# Reviewing a minibinder for a Campylobacter redoxin

The binder covers a surface of a Campylobacter redoxin superfamily protein made of glycine-rich loops and neighbouring strands, where exposed backbone lies among methionine, leucine and lysine side chains. The binder has 77 residues and meets this surface with two helices and its own loops.

Target sequence: MKNLIFSLIFAFILIGCGNGSRHHMTLNDKNGFDTTYDTAKKELKIIGWDKPYMLFFFSTMCGACKSQVPIINELIKEYDGKIKIYGVMGDTTGYDGDIFTLKEKGISFMSTSAPKSVSYLSSVVGGVMGTPVTYIFDKNGKKIKQFLGLYPKSAFENELKLLLD

Starting binder: DYYDYFYDYFFEFATTPEELRFRRDLFRAFMRVYRRYLREHGGRLDPRSFHRALRRAPEVAPFLDFFGPFPGSLPPQ

Co-folded model of the target and the binder:
């Protein structure tokens, strides 16, 4: 009796814990990834990854996003093992619909579309007013660049070269 | 009022004259819609309603691909 009540109280406390705890991001391939966010340092860390990474915020009904996708796909190939790139898809139609849409749009990078994951990542980067927007984070999880709108591949390469030395 | 936060959002990472020009034009269009929205909604901002207004506004027509459907998300207060 008392252990069950205590467990329920812990479950409510854990559910209410937000920015100061580990957050699981559901990817459209079952594996997902976990993050922690340090609000004092404004550092978003990916668990198990100690290198730079990018978050690409997009929607499937965004023309500039459609144009950006092939460039992101090229960067993933070029920087394989050196950076990770995660899509954050803002216009979910449900898990199966989202998987179909990613394939239809030629998106070869791992993406999260789960509403809680999208809301969490959007809040951490300071809000998403429109798409596309791409953020580069250094190895410590500090946001170092915002690409607001559609950018050529060379713009990403210039930032990544400086960051990767 | 979110003016300072929107200003920082649009300009914090602008580093070249070309990037600055793009962000300035986008910011001007965005802020015209934002101010009109506040006048029409008693000074209150609902993220989903504002995103719909922003997408339909003539000021942002040149930027429609930038403001595609995305869950309304505002910076923290």
């Amino acid at each position: 009796m008392k252990n069950l009540i205590f467990s329920l109280i812990f479950a409510f406390i854990l559910i209410g814990c937000g920015n100061g705890s580990r957050h699981h991001m559901t990817l459209n391939d079952k594996n997902g990834f976990d993050t922690t966010y340090d609000t004092a340092k404004k550092e978003l860390k990916i668990i198990g990854w100690d290198k730079p990474y990018m978050l690409f915020f997009f929607s499937t009904m965004c023309g500039a996003c459609k144009s950006q996708v092939p460039i992101i796909n090229e960067l993933i190939k070029e920087y394989d093992g050196k950076i990770k790139i995660y899509g954050v898809m803002g216009d979910t139609t449900g898990y199966d619909g989202d998987i179909f849409t990613l394939k239809e749009k030629g998106i070869s990078f791992m993406s999260t579309s789960a509403p809680k994951s999208v809301s969490y990542l959007s809040s951490v980067v300071g809000g998403v007013m429109g798409t596309p927007v791409t953020y580069i984070f250094d190895k410590n999880g500090k946001k170092i660049k915002q690409f607001l709108g559609l950018y050529p591949k060379s713009a990403f390469e210039n930032e990544l070269k400086l960051l990767l030395d | 009022d979110y003016y300072d936060y929107f200003y920082d959002y649009f300009f914090e990472f602008a580093t070249t004259p070309e990037e600055l020009r793009f962000r300035r034009d986008l910011f001007r269009a965005f802020m015209r819609v934002y101010r009109r929205y506040l006048r029409e909604h008693g000074g209150r901002l609902d993220p989903r309603s504002f995103h719909r207004a922003l997408r339909r506004a003539p000021e942002v027509a040149p930027f429609l691909d930038f403001f595609g459907p995305f869950p309304g998300s505002l910076p923290p207060q």

All structures and shifts in binding described here are computed, not measured. Each design modifies the baseline, the best binder up to that point, and is compared with it. Changed residues always belong to the binder.

## 1. Leu54 to Phe, Phe70 to Leu

Leu54 has no steady target contact, while loop residue Phe70 lies against the target's Phe57, Phe58, Gly90, Val128 and Thr131. Predicted affinity is much lower. The binder shifts, and Leu70 reaches only target Met129 and Gly130. Leucine probably fills the hydrophobic site poorly, though Phe54, still away from the target, may contribute.

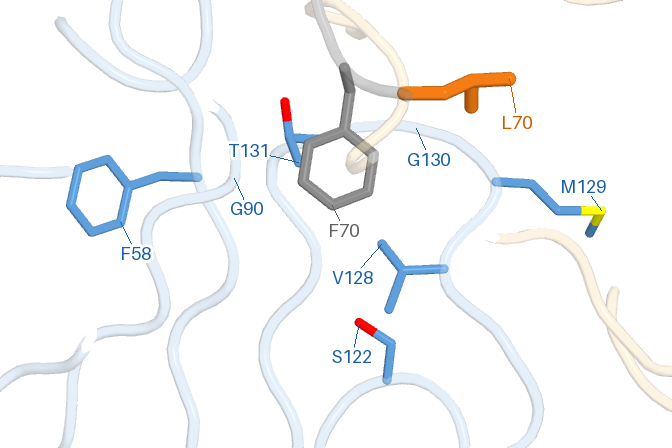
Phe70 to Leu near target Phe58, Val128 and Met129, with the old side chain gray, the new one orange and target residues blue. Each close-up shows one of several predicted models, with close polar atoms joined by dashes; a bond that most other predictions lack is treated as absent in the text.

## 2. Phe10 to Trp, Phe70 to Arg

Phe10, in the first helix, touches target Leu148, and Phe70 occupies its hydrophobic site. The pair is predicted to be very damaging. No reliable binding arrangement emerges, so any explanation is tentative: burying arginine's charge could be costly, and tryptophan may be too bulky.

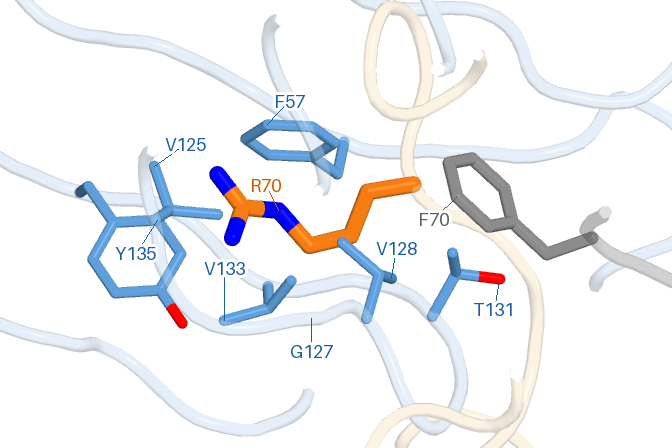
Phe70 to Arg, overlaid on the earlier pose, near target Phe57, Val128 and Thr131.

## 3. Phe66 to Arg

Loop residue Phe66 contacts target Gly130, Thr131, Leu148 and Gly149, with a backbone hydrogen bond to Thr131. The change is predicted to stabilize the complex and enters the baseline. Arg66 hydrogen-bonds to the backbone of target Leu150, while the binder's Phe67 takes over Gly130, Thr131 and Leu148. The loop seems to gain polar bonds while keeping its hydrophobic cover.

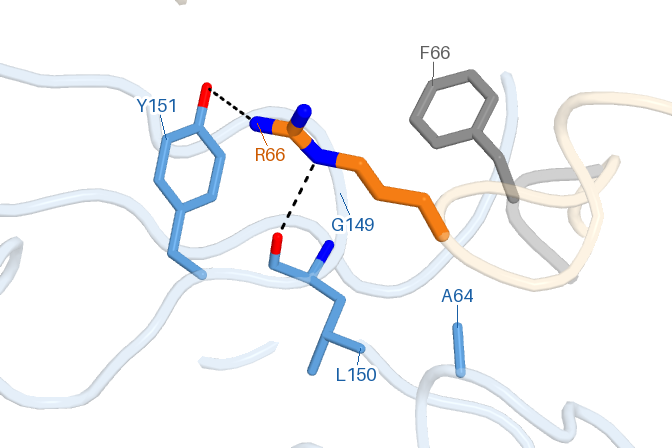
Phe66 to Arg near target Gly149 and Leu150, with the old binder overlaid on the new pose.

## 4. Thr15 to Asp, Asp65 to Ile

Thr15 hydrogen-bonds to target Lys145, and Asp65 only grazes target Ala64 and Leu150. The modelled interface improves, and both changes carry forward. Asp15 forms a salt bridge with Lys145, despite the target's like-charged Glu159 nearby. In a shifted pose, Ile65 covers target Gly130, Leu148 and Gly149, and Arg66 moves to target Met61 and Cys62. Charge pairing, nonpolar burial or both could be responsible.

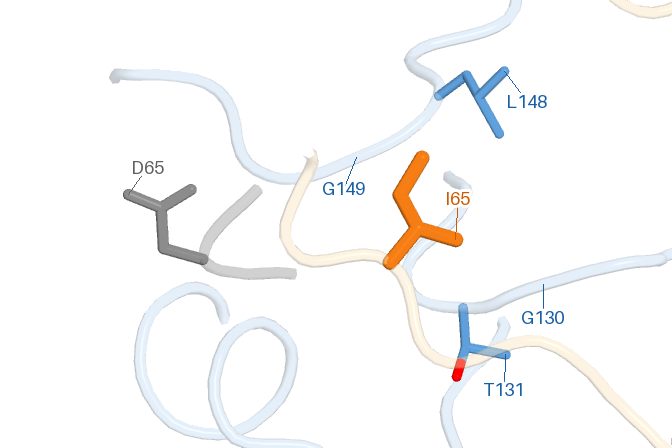
Asp65 to Ile near target Gly130, Leu148 and Gly149, with the old binder overlaid on the new pose.

## 5. Phe13 to Tyr, Leu64 to Asn

Phe13 lies along the target from Lys143 to Gln146, bonding through its backbone to Lys145. Leu64 brushes target Ala64, Thr131 and Pro132. Predicted affinity is about the same, and the baseline stands. Both new residues keep their predecessors' contacts.

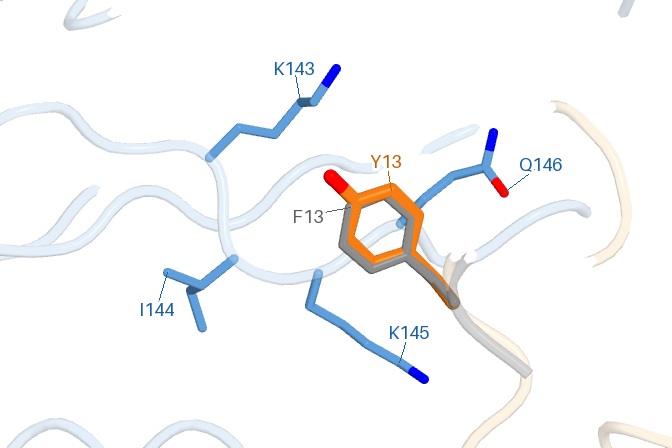
Phe13 to Tyr beside target Lys143, Ile144, Lys145 and Gln146.

## 6. Glu19 to Leu, Leu74 to Phe

Glu19, in the second helix, forms a salt bridge with target Lys145 and a hydrogen bond with target Tyr151. Leu74 rests on target Met129. This design is inferior by the score. Leu19 still touches Tyr151 but loses both polar bonds, the likelier cause, since Phe74 keeps the methionine contact.

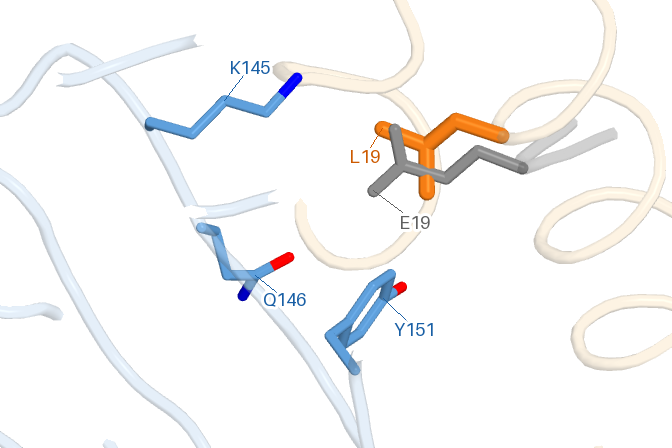
Glu19 to Leu near target Lys145 and Tyr151.

## 7. Phe13 to Tyr

The ring lying along target Lys143 to Gln146 now gains a hydroxyl with no accompanying change. This is predicted to destabilize the complex greatly. Tyr13 still lies there, but its backbone bond to Lys145 disappears, the pose shifts and Ile65 leaves its patch. Design 5 tolerates the same tyrosine, so its cost appears to depend on residue 64.

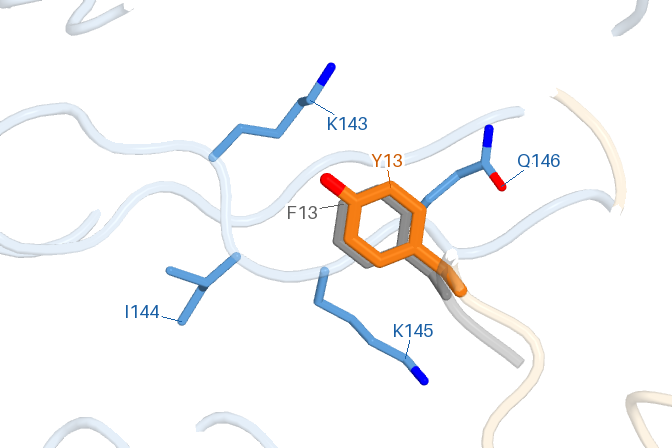
Phe13 to Tyr beside target Lys143 through Gln146.

## 8. Tyr5 to Phe, Phe10 to Asn

Tyr5 hydrogen-bonds to the backbone of target Gly126 and touches Met129, while Phe10 contacts target Met129 and Leu148. Predicted affinity is far lower, and the model finds no trustworthy pose. Losing the hydroxyl, placing an amide against nonpolar side chains, or both may loosen the first helix.

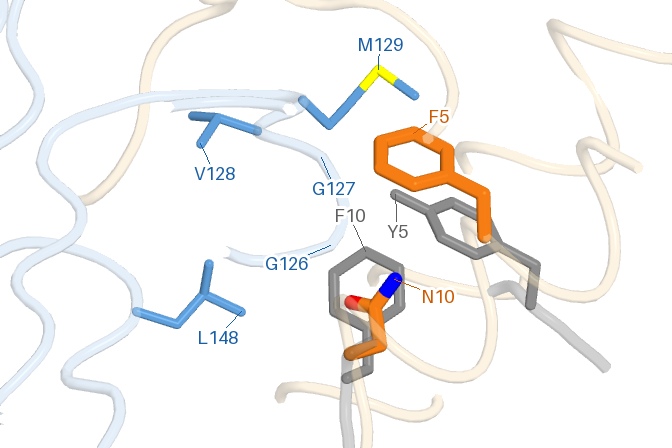
Tyr5 to Phe and Phe10 to Asn near target Gly126, Met129 and Leu148.

## 9. Phe67 to Thr

In the current baseline, Phe67 sits against target Met129. The modelled interface deteriorates sharply. Thr67 bonds to the backbone of target Thr131, but the pose moves and Ile65 loses target Gly130, Leu148 and Gly149. As in design 7, displacing Ile65 may be the real cost.

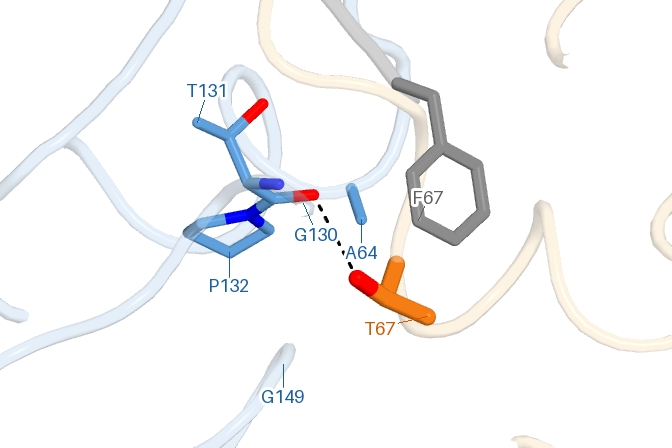
Phe67 to Thr near target Gly130 and Thr131, with the old binder overlaid on the new pose.

## 10. Tyr9 to Gln, Gly72 to Ser

Tyr9 touches target Met129 and Leu148 and bonds to the Met129 backbone. Gly72 skims the target around Ser122 and Val128. The pair is predicted to be tolerated, without gain, and is not kept. Gln9 retains the Met129 contact and bonds to target Gly126's backbone instead, perhaps an even trade. Ser72 finds no steady partner.

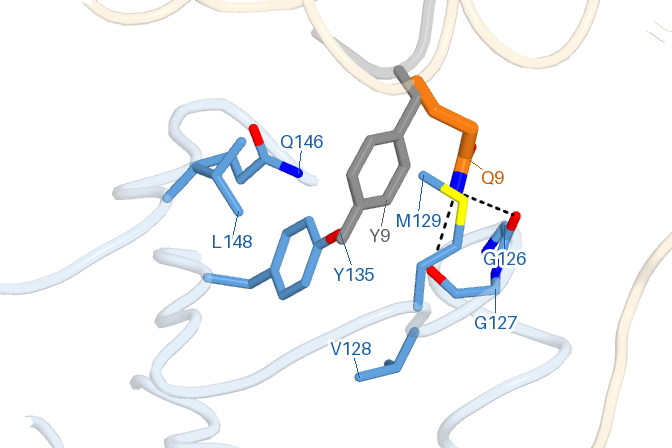
Tyr9 to Gln near target Gly126, Met129 and Leu148.

## 11. Leu64 to Asn, Phe67 to Thr

Leu64 lightly touches target Ala64, Thr131 and Pro132, and Phe67 leans on target Met129. Together the changes are predicted to be advantageous, and they join the baseline. Neither new residue makes much contact, but Tyr9 gains target Gly127 and Val128, and the binder's Phe22 reaches target Leu148. Asn64 offsets the penalty of Thr67, as it does that of Tyr13, possibly by altering loop shape; its own contacts do not explain this.

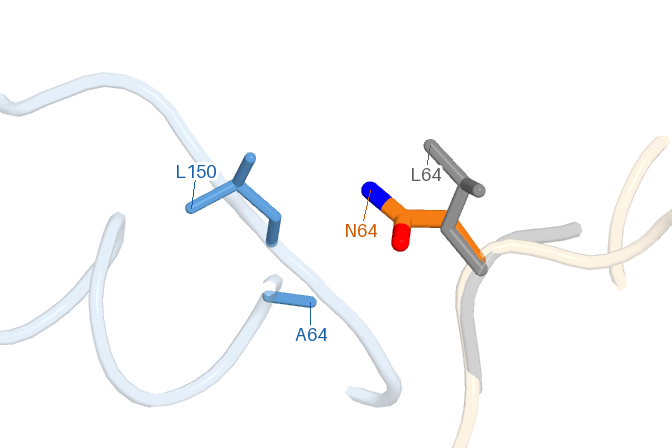
Leu64 to Asn near target Ala64 and Leu150.

## 12. Arg66 to Asn, Gly72 to Leu

Arg66 bonds to the backbone of target Thr60, Met61 and Thr131 and lies against Met61 and Cys62. Gly72 skims target Ser119, Ser122 and Ser123. The design is far inferior by the score. Asn66 loses the Thr60 bond, Leu72 meets target Met129, and the recent gains at Tyr9 and Phe22 vanish. Shorter reach at 66 or bulk at 72 could be responsible.

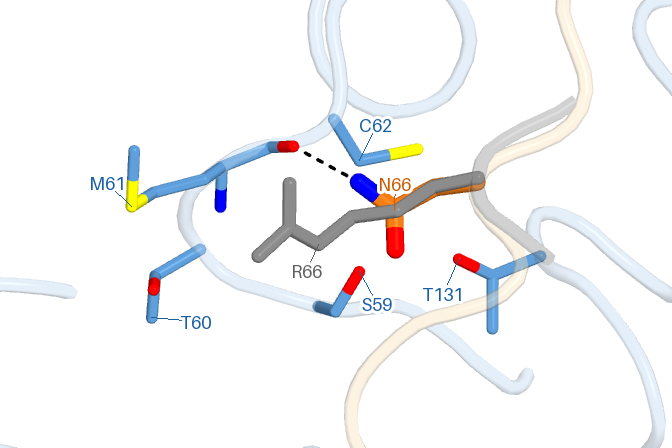
Arg66 to Asn near target Thr60, Met61 and Cys62.

## 13. Glu19 to Leu, Arg66 to Phe

Glu19 pairs with target Lys145, and Arg66 holds the target's Thr60 to Cys62 loop. These changes are predicted to destabilize the complex severely. Leu19 hardly reaches Lys145, and Phe66 moves to target Met129 and Gly130. Both positions lose their polar bonds, and probably both losses matter, given designs 3 and 6.

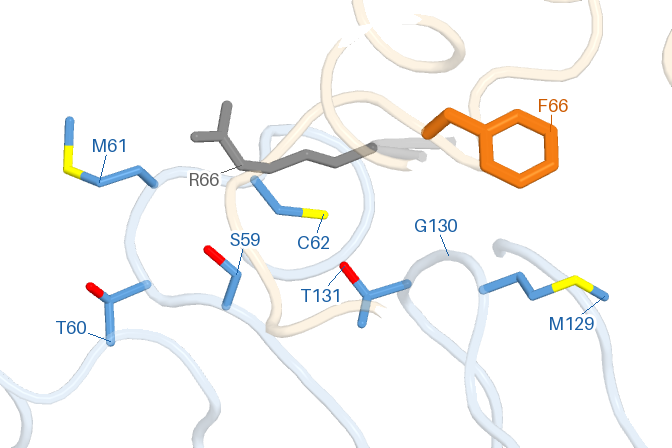
Arg66 to Phe near target Met61, Met129 and Gly130.

## 14. Phe10 to Leu, Leu74 to Val

Phe10 covers target Leu148, and Leu74 covers target Met129. Predicted affinity drops steeply. Leu10 only grazes its partner and Val74 has no steady contact, suggesting that these smaller side chains fall short despite being hydrophobic.

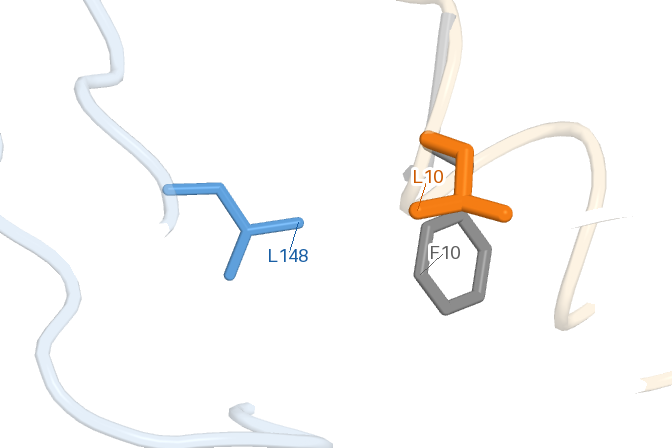
Phe10 to Leu beside target Leu148.

## 15. Pro71 to Gln

Loop residue Pro71 has only glancing contact with target Gly90, Val118, Ser119 and Ser122. The change is predicted to be damaging. Gln71 gains contact with Ser119, but the binder's Phe22 and Phe30 lose target Leu148 and Met129, respectively. Proline's rigidity may help position the loop.

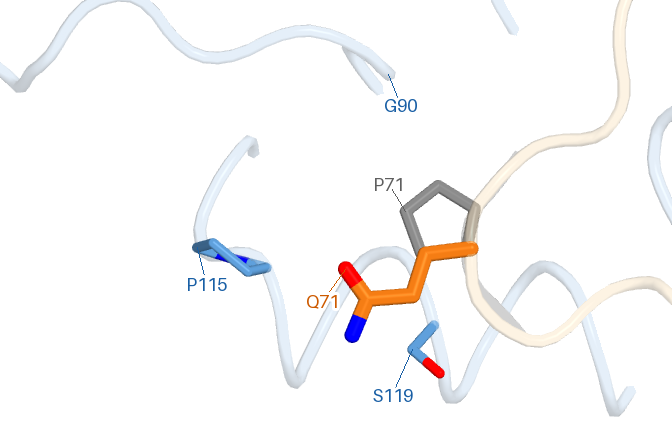
Pro71 to Gln near target Gly90, Pro115 and Ser119.

## What this target wants

Design 11 is the best overall, carrying Asp15, Asn64, Ile65, Arg66 and Thr67. It is far superior to the start by the score, and its interface is confidently predicted.

Final binder: DYYDYFYDYFFEFADTPEELRFRRDLFRAFMRVYRRYLREHGGRLDPRSFHRALRRAPEVAPFNIRTGPFPGSLPPQ

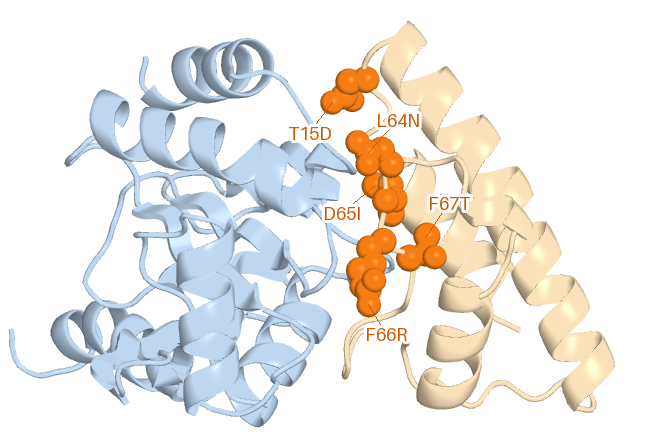
The final complex, with the target pale blue, the binder pale orange and side chains that differ from the start as orange spheres.

The predictions favor generous hydrophobic cover of target Met129 and Leu148, supplied by binder residues including Tyr5, Phe10, Ile65 and Leu74. They also favor Phe70 against target Phe57 and Val128, and Phe13 along the Lys145 strand. Polar positions suit specific partners: acidic residues at 15 and 19 for target Lys145, and a long hydrogen-bond donor, Arg66, for the backbone of target Thr60 and Met61. Asn64 and Pro71 appear to matter through loop shape.

The predictions argue against shrinking the hydrophobic anchors, putting charge at 70, making 19 nonpolar, or using Thr67 or Tyr13 without Asn64. Most changes come in pairs, so these preferences are less certain than the singly tested ones at 13, 66, 67 and 71.